Scientist: The target is a DUF2147 domain-containing protein from Sphingomonadales, and its partner is a 63-residue minibinder.

The target sequence is MKGKAMLAAFAAAMTMLAPAAYAGGDAGPASGSAWRNPSNSVHIRLTPCGADRMCGTVIWASDKAKADARRGGTDQLIGANLFHEFRRVAPDEYKGRVFVPDINRTFSGQMKVQGDSLIGKGCVLAGLICKQQVWKRIS

The starting binder is PNGLYAQVAQAFMDKVAGGVSLRDYKKKDLVEFLEIMEDFFKKRGDKEKLAITRRLLKKARAM

Folding the sequences together gives this model.
């Protein structure tokens, strides 16, 4: 009986997890910056949150803003992601999801970063009601 | 109002006060929007805007 020697070694290469290396500092001109809303009741920081995503996380809020968020169903406003996974779609423009703590709901949104202005825009009712907020850079 | 949603709710109320017909919206979208708006004003204790919202919601449900 001629045995065929098969030299094929089956190595199961499990390349499941490379350490996630966040690209710090190069996510665009706004990465690492801090911003206040028009009423100066909420401060956020923009940080990378994926390969080509930016997030805005609450780093400070007034007692009133925290109470309003809790009343709307958001128990922990500090640390909440207000701008979820925004992807760059133009030099100064991002698209992603906006979390609204006062109603505990998330919507599609846009933001533009133009110097010391961060312009967030959201629409409801199939685009019939749109509002912008202009956040000011604080660092 | 401090938040983005408060501005959205006010913009809608201003449109209706200015004569925008509720029939310009699809019933399903309008009812869903007004239910969110009702919950918002209820939780804030804004009795005036809650009453207005409930009247609009009744009209929208009857469309």
């Amino acid at each position: 009986m001629k045995g065929k020697a098969m030299l094929a070694a089956f190595a199961a290469a499990m390349t499941m997890l490379a350490p996630a290396a966040y690209a710090g500092g190069d996510a665009g001109p706004a990465s690492g910056s801090a911003w206040r809303n028009p009423s100066n009741s909420v401060h956020i920081r923009l940080t990378p949150c994926g390969a080509d995503r930016m997030c805005g996380t609450v780093i400070w809020a007034s007692d009133k803003a925290k109470a309003d968020a809790r009343r709307g169903g958001t128990d922990q406003l500090i640390g909440a992601n207000l701008f979820h996974e925004f992807r760059r779609v133009a030099p100064d423009e991002y698209k992603g999801r906006v979390f609204v703590p006062d109603i505990n709901r998330t919507f599609s949104g846009q933001m533009k970063v133009q110097g010391d202005s961060l312009i967030g825009k959201g629409c409801v009712l199939a685009g019939l009601i749109c509002k912008q907020q202009v956040w000011k850079r604080i660092s | 109002p401090n938040g983005l949603y408060a501005q959205v709710a006010q913009a809608f109320m201003d449109k209706v006060a200015g004569g925008v017909s509720l029939r310009d919206y699809k019933k399903k979208d309008l009812v869903e929007f007004l239910e969110i708006m009702e919950d918002f004003f209820k939780k804030r204790g804004d009795k005036e805007k809650l009453a207005i919202t409930r009247r609009l919601l009744k009209k929208a449900r009857a469309m």

What does the site look like?

Colleague: The target presents hydrophobic Ile103, Phe107, Val124, Leu125, Leu128 and Ile129 on strands and loops, along with polar Arg71, Asp102, Arg105, Lys131 and Gln133. All structures and binding outcomes here are computed predictions, not measurements.

Scientist: Call the best design so far the parent. What does the first round, L4K+F33D, do?

Colleague: Predicted affinity falls sharply, and no reliable binding pose emerges. In the parent, binder Leu4 rests against target Lys131 and Gln133, and binder Phe33 against target Val124 and Leu125. Burying aspartate beside that hydrophobic pair is probably costly, though either replacement could contribute.

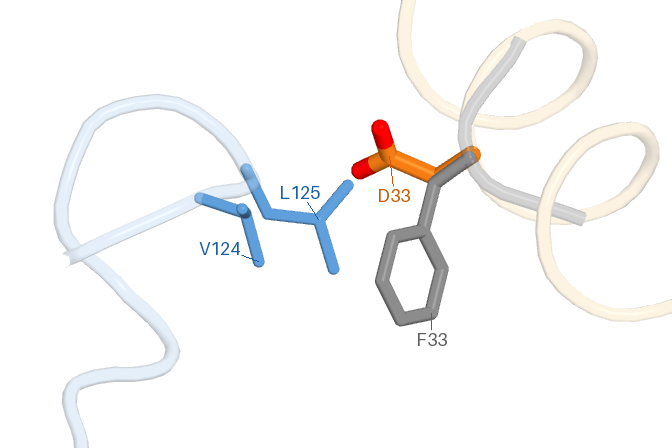
F33D is overlaid on the parent's pose near target Val124 and Leu125, with the old side chain gray, the new orange and target residues blue. The close-ups each come from a single predicted structure, whose polar contacts are dashed; the text goes by what most predictions agree on, which may be fewer bonds.

Scientist: What about Q7E+K15L?

Colleague: It is predicted to bind much more weakly. Binder Gln7 and Lys15 lie against target Lys131 and Ile129, respectively, but the variant cannot be placed reliably. Both replacements look chemically compatible, so the contacts don't explain this.

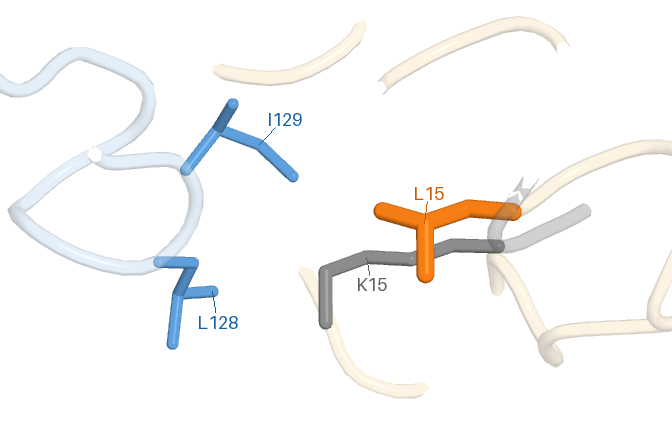
K15L is overlaid on the parent's pose beside target Leu128 and Ile129.

Scientist: And L4Q+K43W?

Colleague: That is computed to be strongly unfavorable, with an uncertain pose. Binder Lys43 leans on target Arg71 and shares a backbone hydrogen bond with it. Bulky tryptophan may fit poorly there, or glutamine may weaken the nonpolar packing at binder position 4.

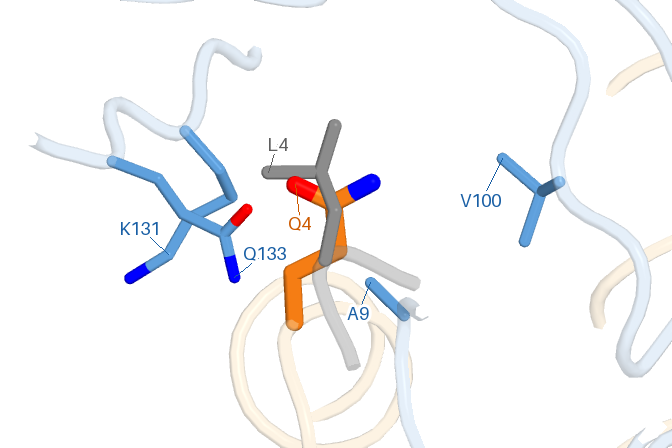
L4Q is shown with target Val100, Lys131 and Gln133.

Scientist: How does Y5F+K15Q fare?

Colleague: It is predicted to bind more tightly and becomes the parent. In the binder's first helix, position 5 still meets target Ile103, and position 15 still meets target Ile129. Shedding a hydroxyl and a charge plausibly suits these nonpolar partners, but the effects aren't separated.

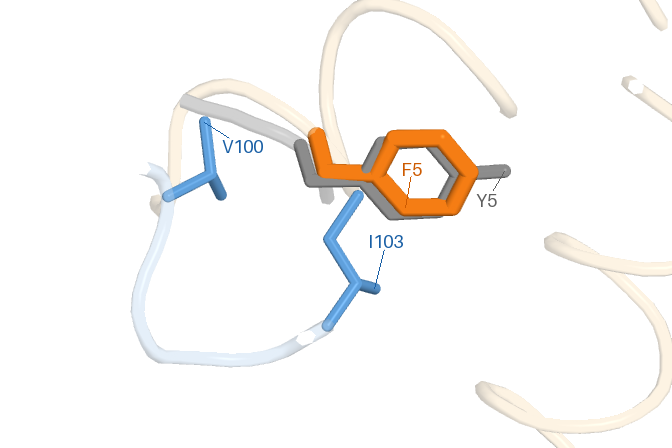
Y5F is shown with target Val100 and Ile103.

Scientist: What happens with G3Y+F5Y+F33M?

Colleague: Predicted affinity drops steeply, leaving no dependable pose. Binder Gly3, a loop residue grazing target Gln133, gains a large ring. The hydroxyl also returns at position 5, and position 33 loses the ring that covers target Val124 and Leu125. Any of these could matter.

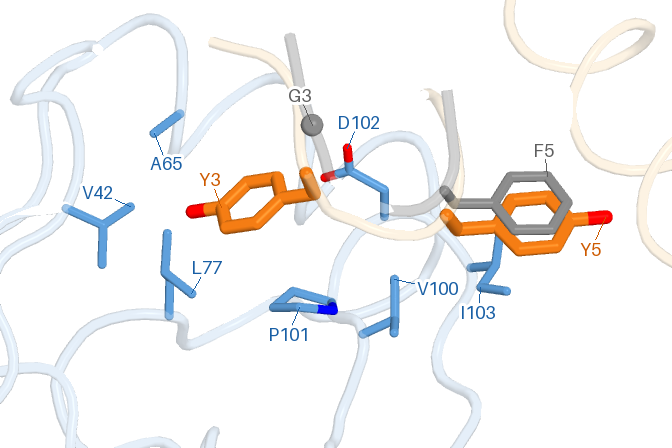
G3Y+F5Y is shown with target residues including Val100, Asp102 and Ile103.

Scientist: And L4D+Y25S?

Colleague: The pair is computed to be unfavorable. Binder position 4 loses its hold on target Gln133. In the binder's loop, Tyr25 covers target Leu125 and Leu128, whereas serine, probably too short, only brushes Leu128. The pose shifts, and binder Val8 leaves target Val124.

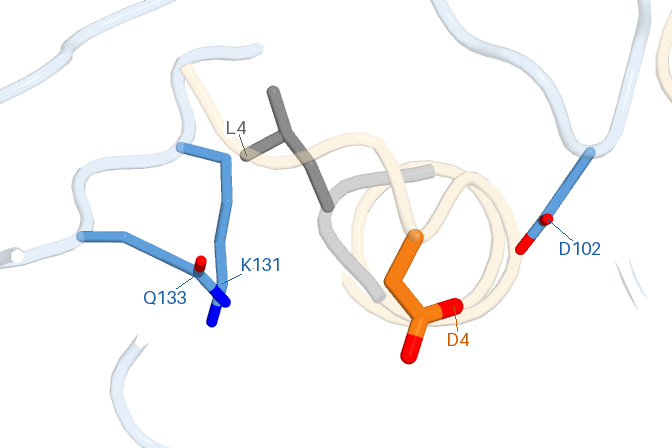
L4D appears with target Asp102, Lys131 and Gln133.

Scientist: What does N2R+F40L give?

Colleague: It is predicted to bind more weakly. Binder position 2 keeps its backbone hydrogen bond to target Gln133, but Leu40 loses the contact Phe40 makes with target Ile103. Leucine may lack the reach, and new packing along the binder's first helix apparently doesn't compensate.

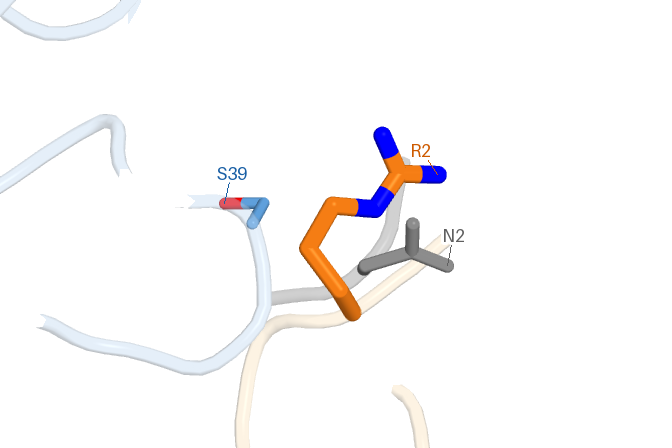
N2R appears with target Ser39.

Scientist: How about Q7E+I36M?

Colleague: Predicted affinity is about the same, so the parent stays. Binder Glu7 keeps the contact with target Lys131, while Met36, in the second helix, trades target Ile103 and Arg105 for Phe107. Q7E is tolerated here, hinting that its earlier result depends on K15L or on the different parent.

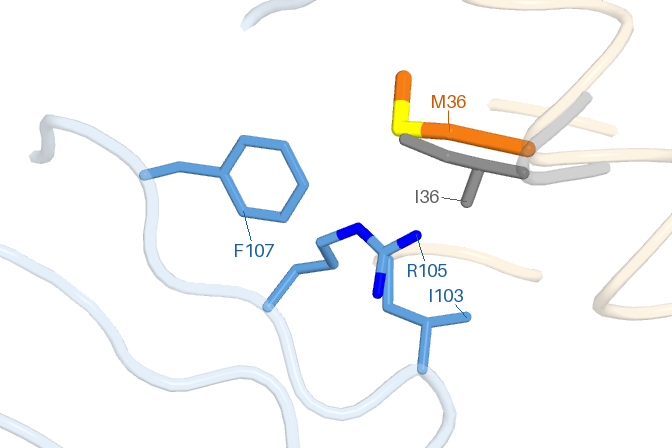
I36M is drawn with target Ile103, Arg105 and Phe107.

Scientist: And F12S+Y25I?

Colleague: This round is computed to be highly unfavorable, and the binder's placement is uncertain. The parent's Phe12 and Tyr25 together cover target Leu125, Leu128 and Ile129. Removing both rings probably leaves that greasy patch poorly covered.

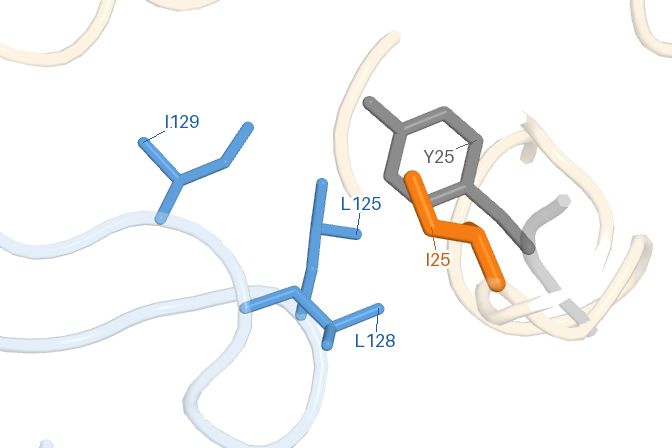
Y25I is drawn with target Leu125, Leu128 and Ile129.

Scientist: What comes of N2S+V8L?

Colleague: Predicted affinity rises greatly, making this the parent. Binder Val8 touches target Val124 and Lys131, and the longer leucine also reaches Ile129 and Cys130. Binder Ser2 keeps the backbone hydrogen bond to target Gln133, although Leu4 slips off that residue. Fuller packing at position 8 is the likely reason, but V8L isn't tested alone.

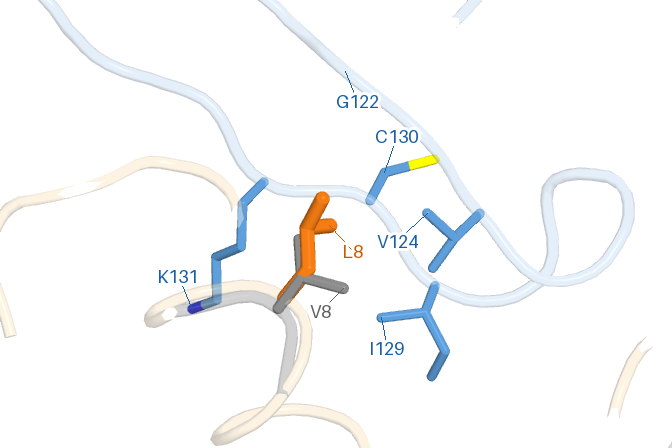
V8L is shown with target Gly122, Val124, Ile129, Cys130 and Lys131.

Scientist: What about L30P+F33R?

Colleague: It is predicted to bind far more weakly, without a trustworthy pose. Binder Leu30 only grazes target Leu125, but proline could disrupt the second helix. Arginine at binder position 33 would also bring a charge against target Val124 and Leu125.

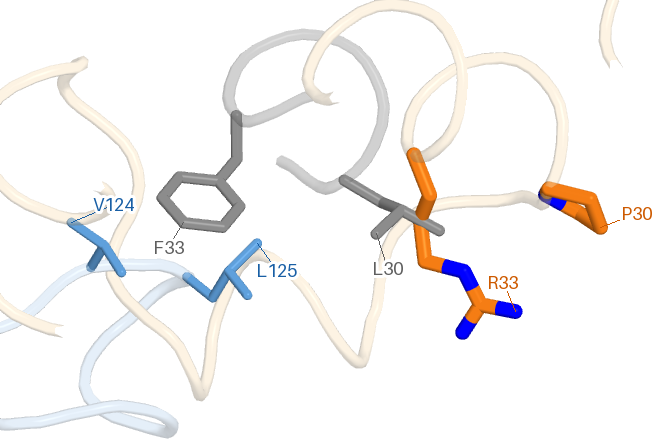
L30P+F33R is overlaid on the parent's pose near target Val124 and Leu125.

Scientist: And A11S+Y25F+I36M?

Colleague: Computed binding is essentially unchanged, and the parent is kept. Binder Ser11, like alanine, skims target Ile129 and Lys131, while binder Met36 meets target Arg105 and Phe107. Binder Phe25 still covers target Leu125 and Leu128, suggesting that the tyrosine hydroxyl is dispensable.

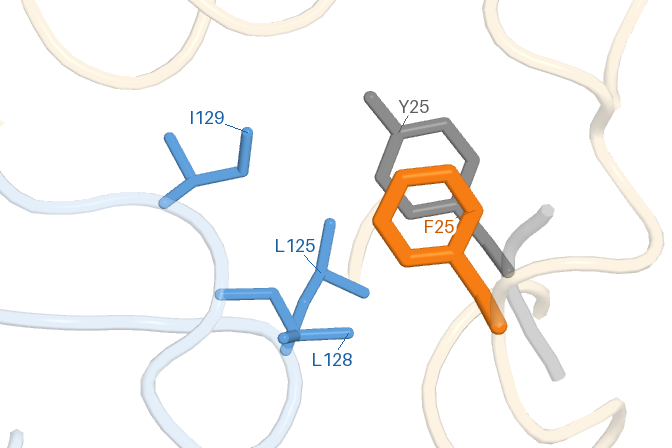
Y25F appears with target Leu125, Leu128 and Ile129.

Scientist: How does F12R+D29N do?

Colleague: Predicted affinity falls a long way, and no convincing pose remains. Binder Phe12 sits against target Leu125, whereas binder Asp29 hardly reaches target Leu125 and Ala126. Putting charged arginine on that nonpolar surface is the likelier cause.

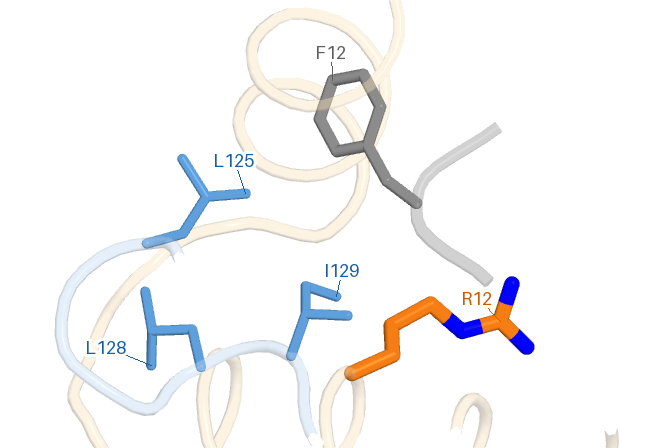
F12R is overlaid on the parent's pose by target Leu125, Leu128 and Ile129.

Scientist: And F12W+F40H?

Colleague: That is computed to be very unfavorable. Binder Trp12 keeps target Leu125 and adds Ile129, and binder His40 still meets target Ile103, so the contacts alone don't explain it. Tryptophan's bulk or histidine's polarity might be responsible.

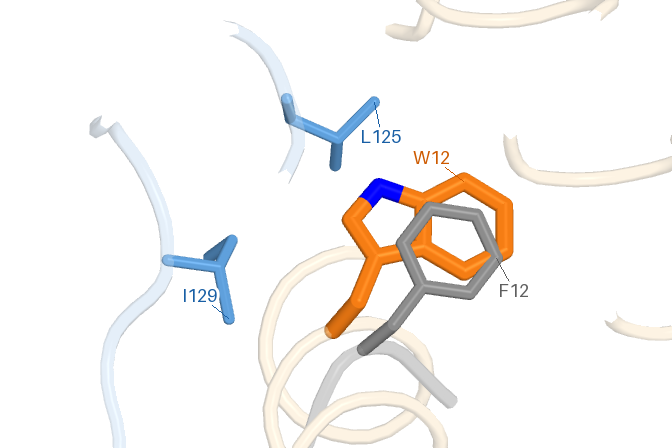
F12W is drawn with target Leu125 and Ile129.

Scientist: What does P1S+D24T+E48K do?

Colleague: The variant is predicted to bind more tightly and is carried forward. Binder Ser1 now brushes target Ser39, binder position 24 still grazes target Leu128, and position 48 stays off the interface. Binder Lys43 even loses its packing against target Arg71. These contacts offer no clear reason for the gain.

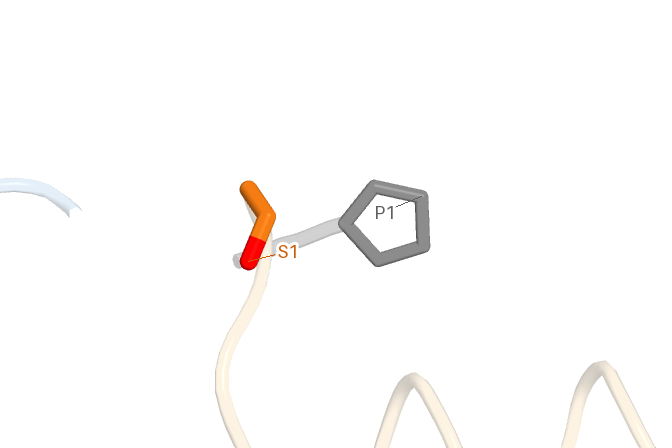
P1S is shown with the old binder overlaid on the new pose and no target residue close enough to draw.

Scientist: How about S1K+L30W?

Colleague: Predicted affinity falls substantially. Binder Lys1 loses the light touch on target Ser39, while binder Trp30 makes fuller contact with target Leu125 than leucine does. The cause is unclear, but added contact evidently doesn't guarantee a gain.

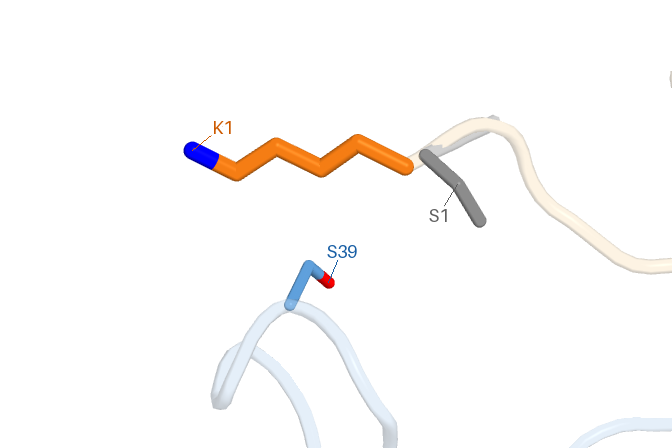
S1K is drawn with target Ser39.

Scientist: And F5I+I36Q?

Colleague: It is predicted to bind much more weakly. Binder Ile5 keeps target Ile103 and adds Phe107, while binder position 36 moves from target Arg105 to Phe107. Beta-branched isoleucine may suit the first helix poorly, or polar glutamine may mismatch its aromatic neighbor.

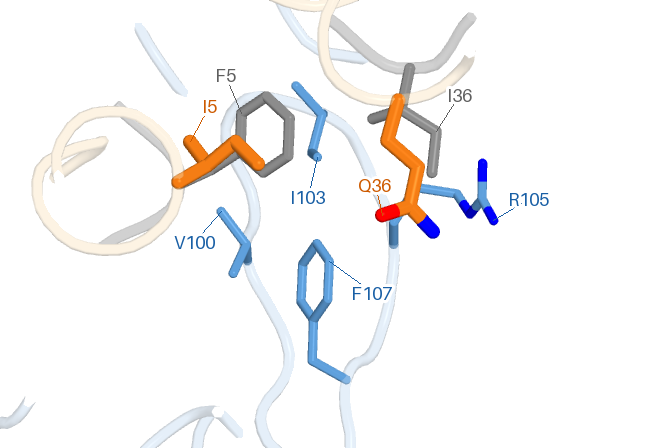
F5I+I36Q appears with target Val100, Ile103, Arg105 and Phe107.

Scientist: What happens with L4A+F12Y?

Colleague: The pair is computed to be strongly unfavorable. Binder Leu4 lies along target Lys131, whereas alanine merely skims target Gln133. Binder Tyr12 meets target Leu125 and Ile129. Lost packing, a hydroxyl near nonpolar residues, or both could account for it.

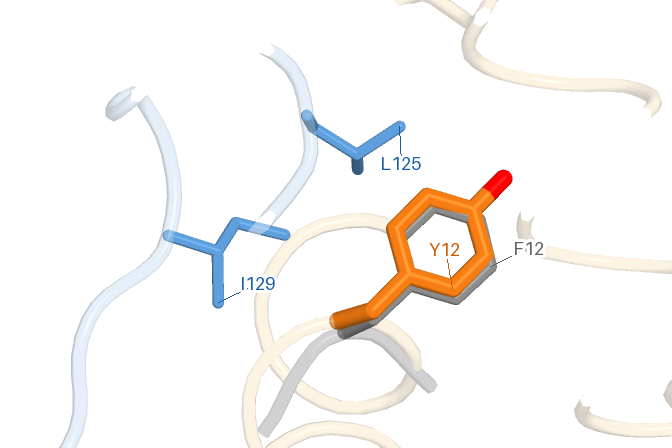
F12Y appears with target Leu125 and Ile129.

Scientist: Which design is best overall?

Colleague: The one carrying P1S+N2S+Y5F+V8L+K15Q+D24T+E48K. It has a confidently modelled interface and is predicted to bind far more tightly than the start.

Its sequence is SSGLFAQLAQAFMDQVAGGVSLRTYKKKDLVEFLEIMEDFFKKRGDKKKLAITRRLLKKARAM

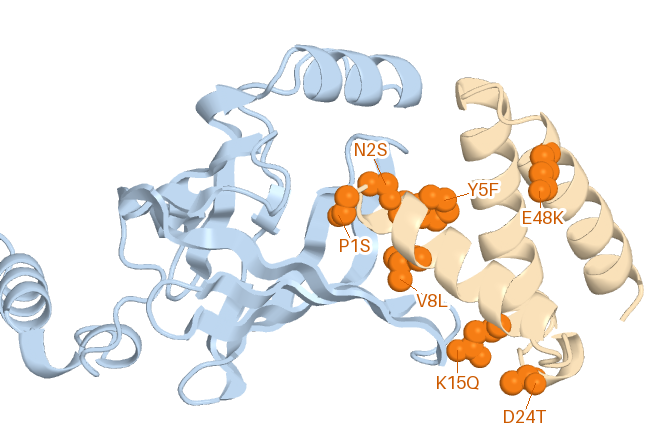
The final complex shows the target in pale blue and the binder in pale orange, with side chains that differ from the start as orange spheres.

Scientist: So what does this target want from a binder?

Colleague: The predictions favor a well-fitted hydrophobic face, though every round combines replacements, so single-position preferences are inferences. Binder Phe5 and Phe40 meet target Ile103, and binder Leu8 spans target Val124 and Ile129 through Lys131. Binder Phe12, Phe33 and either tyrosine or phenylalanine at position 25 gather around target Leu125.

Around that face, they favor binder Leu4 against target Lys131, binder Gln15 against target Ile129, and isoleucine or methionine at position 36. Binder Arg44 forms a salt bridge with target Asp102, but is never varied.

They disfavor variants with charges at binder positions 4, 12 or 33, or smaller side chains at 4, 12, 25 or 40. Even variants with tryptophan or tyrosine at position 12 fare poorly, so the predictions favor keeping phenylalanine there.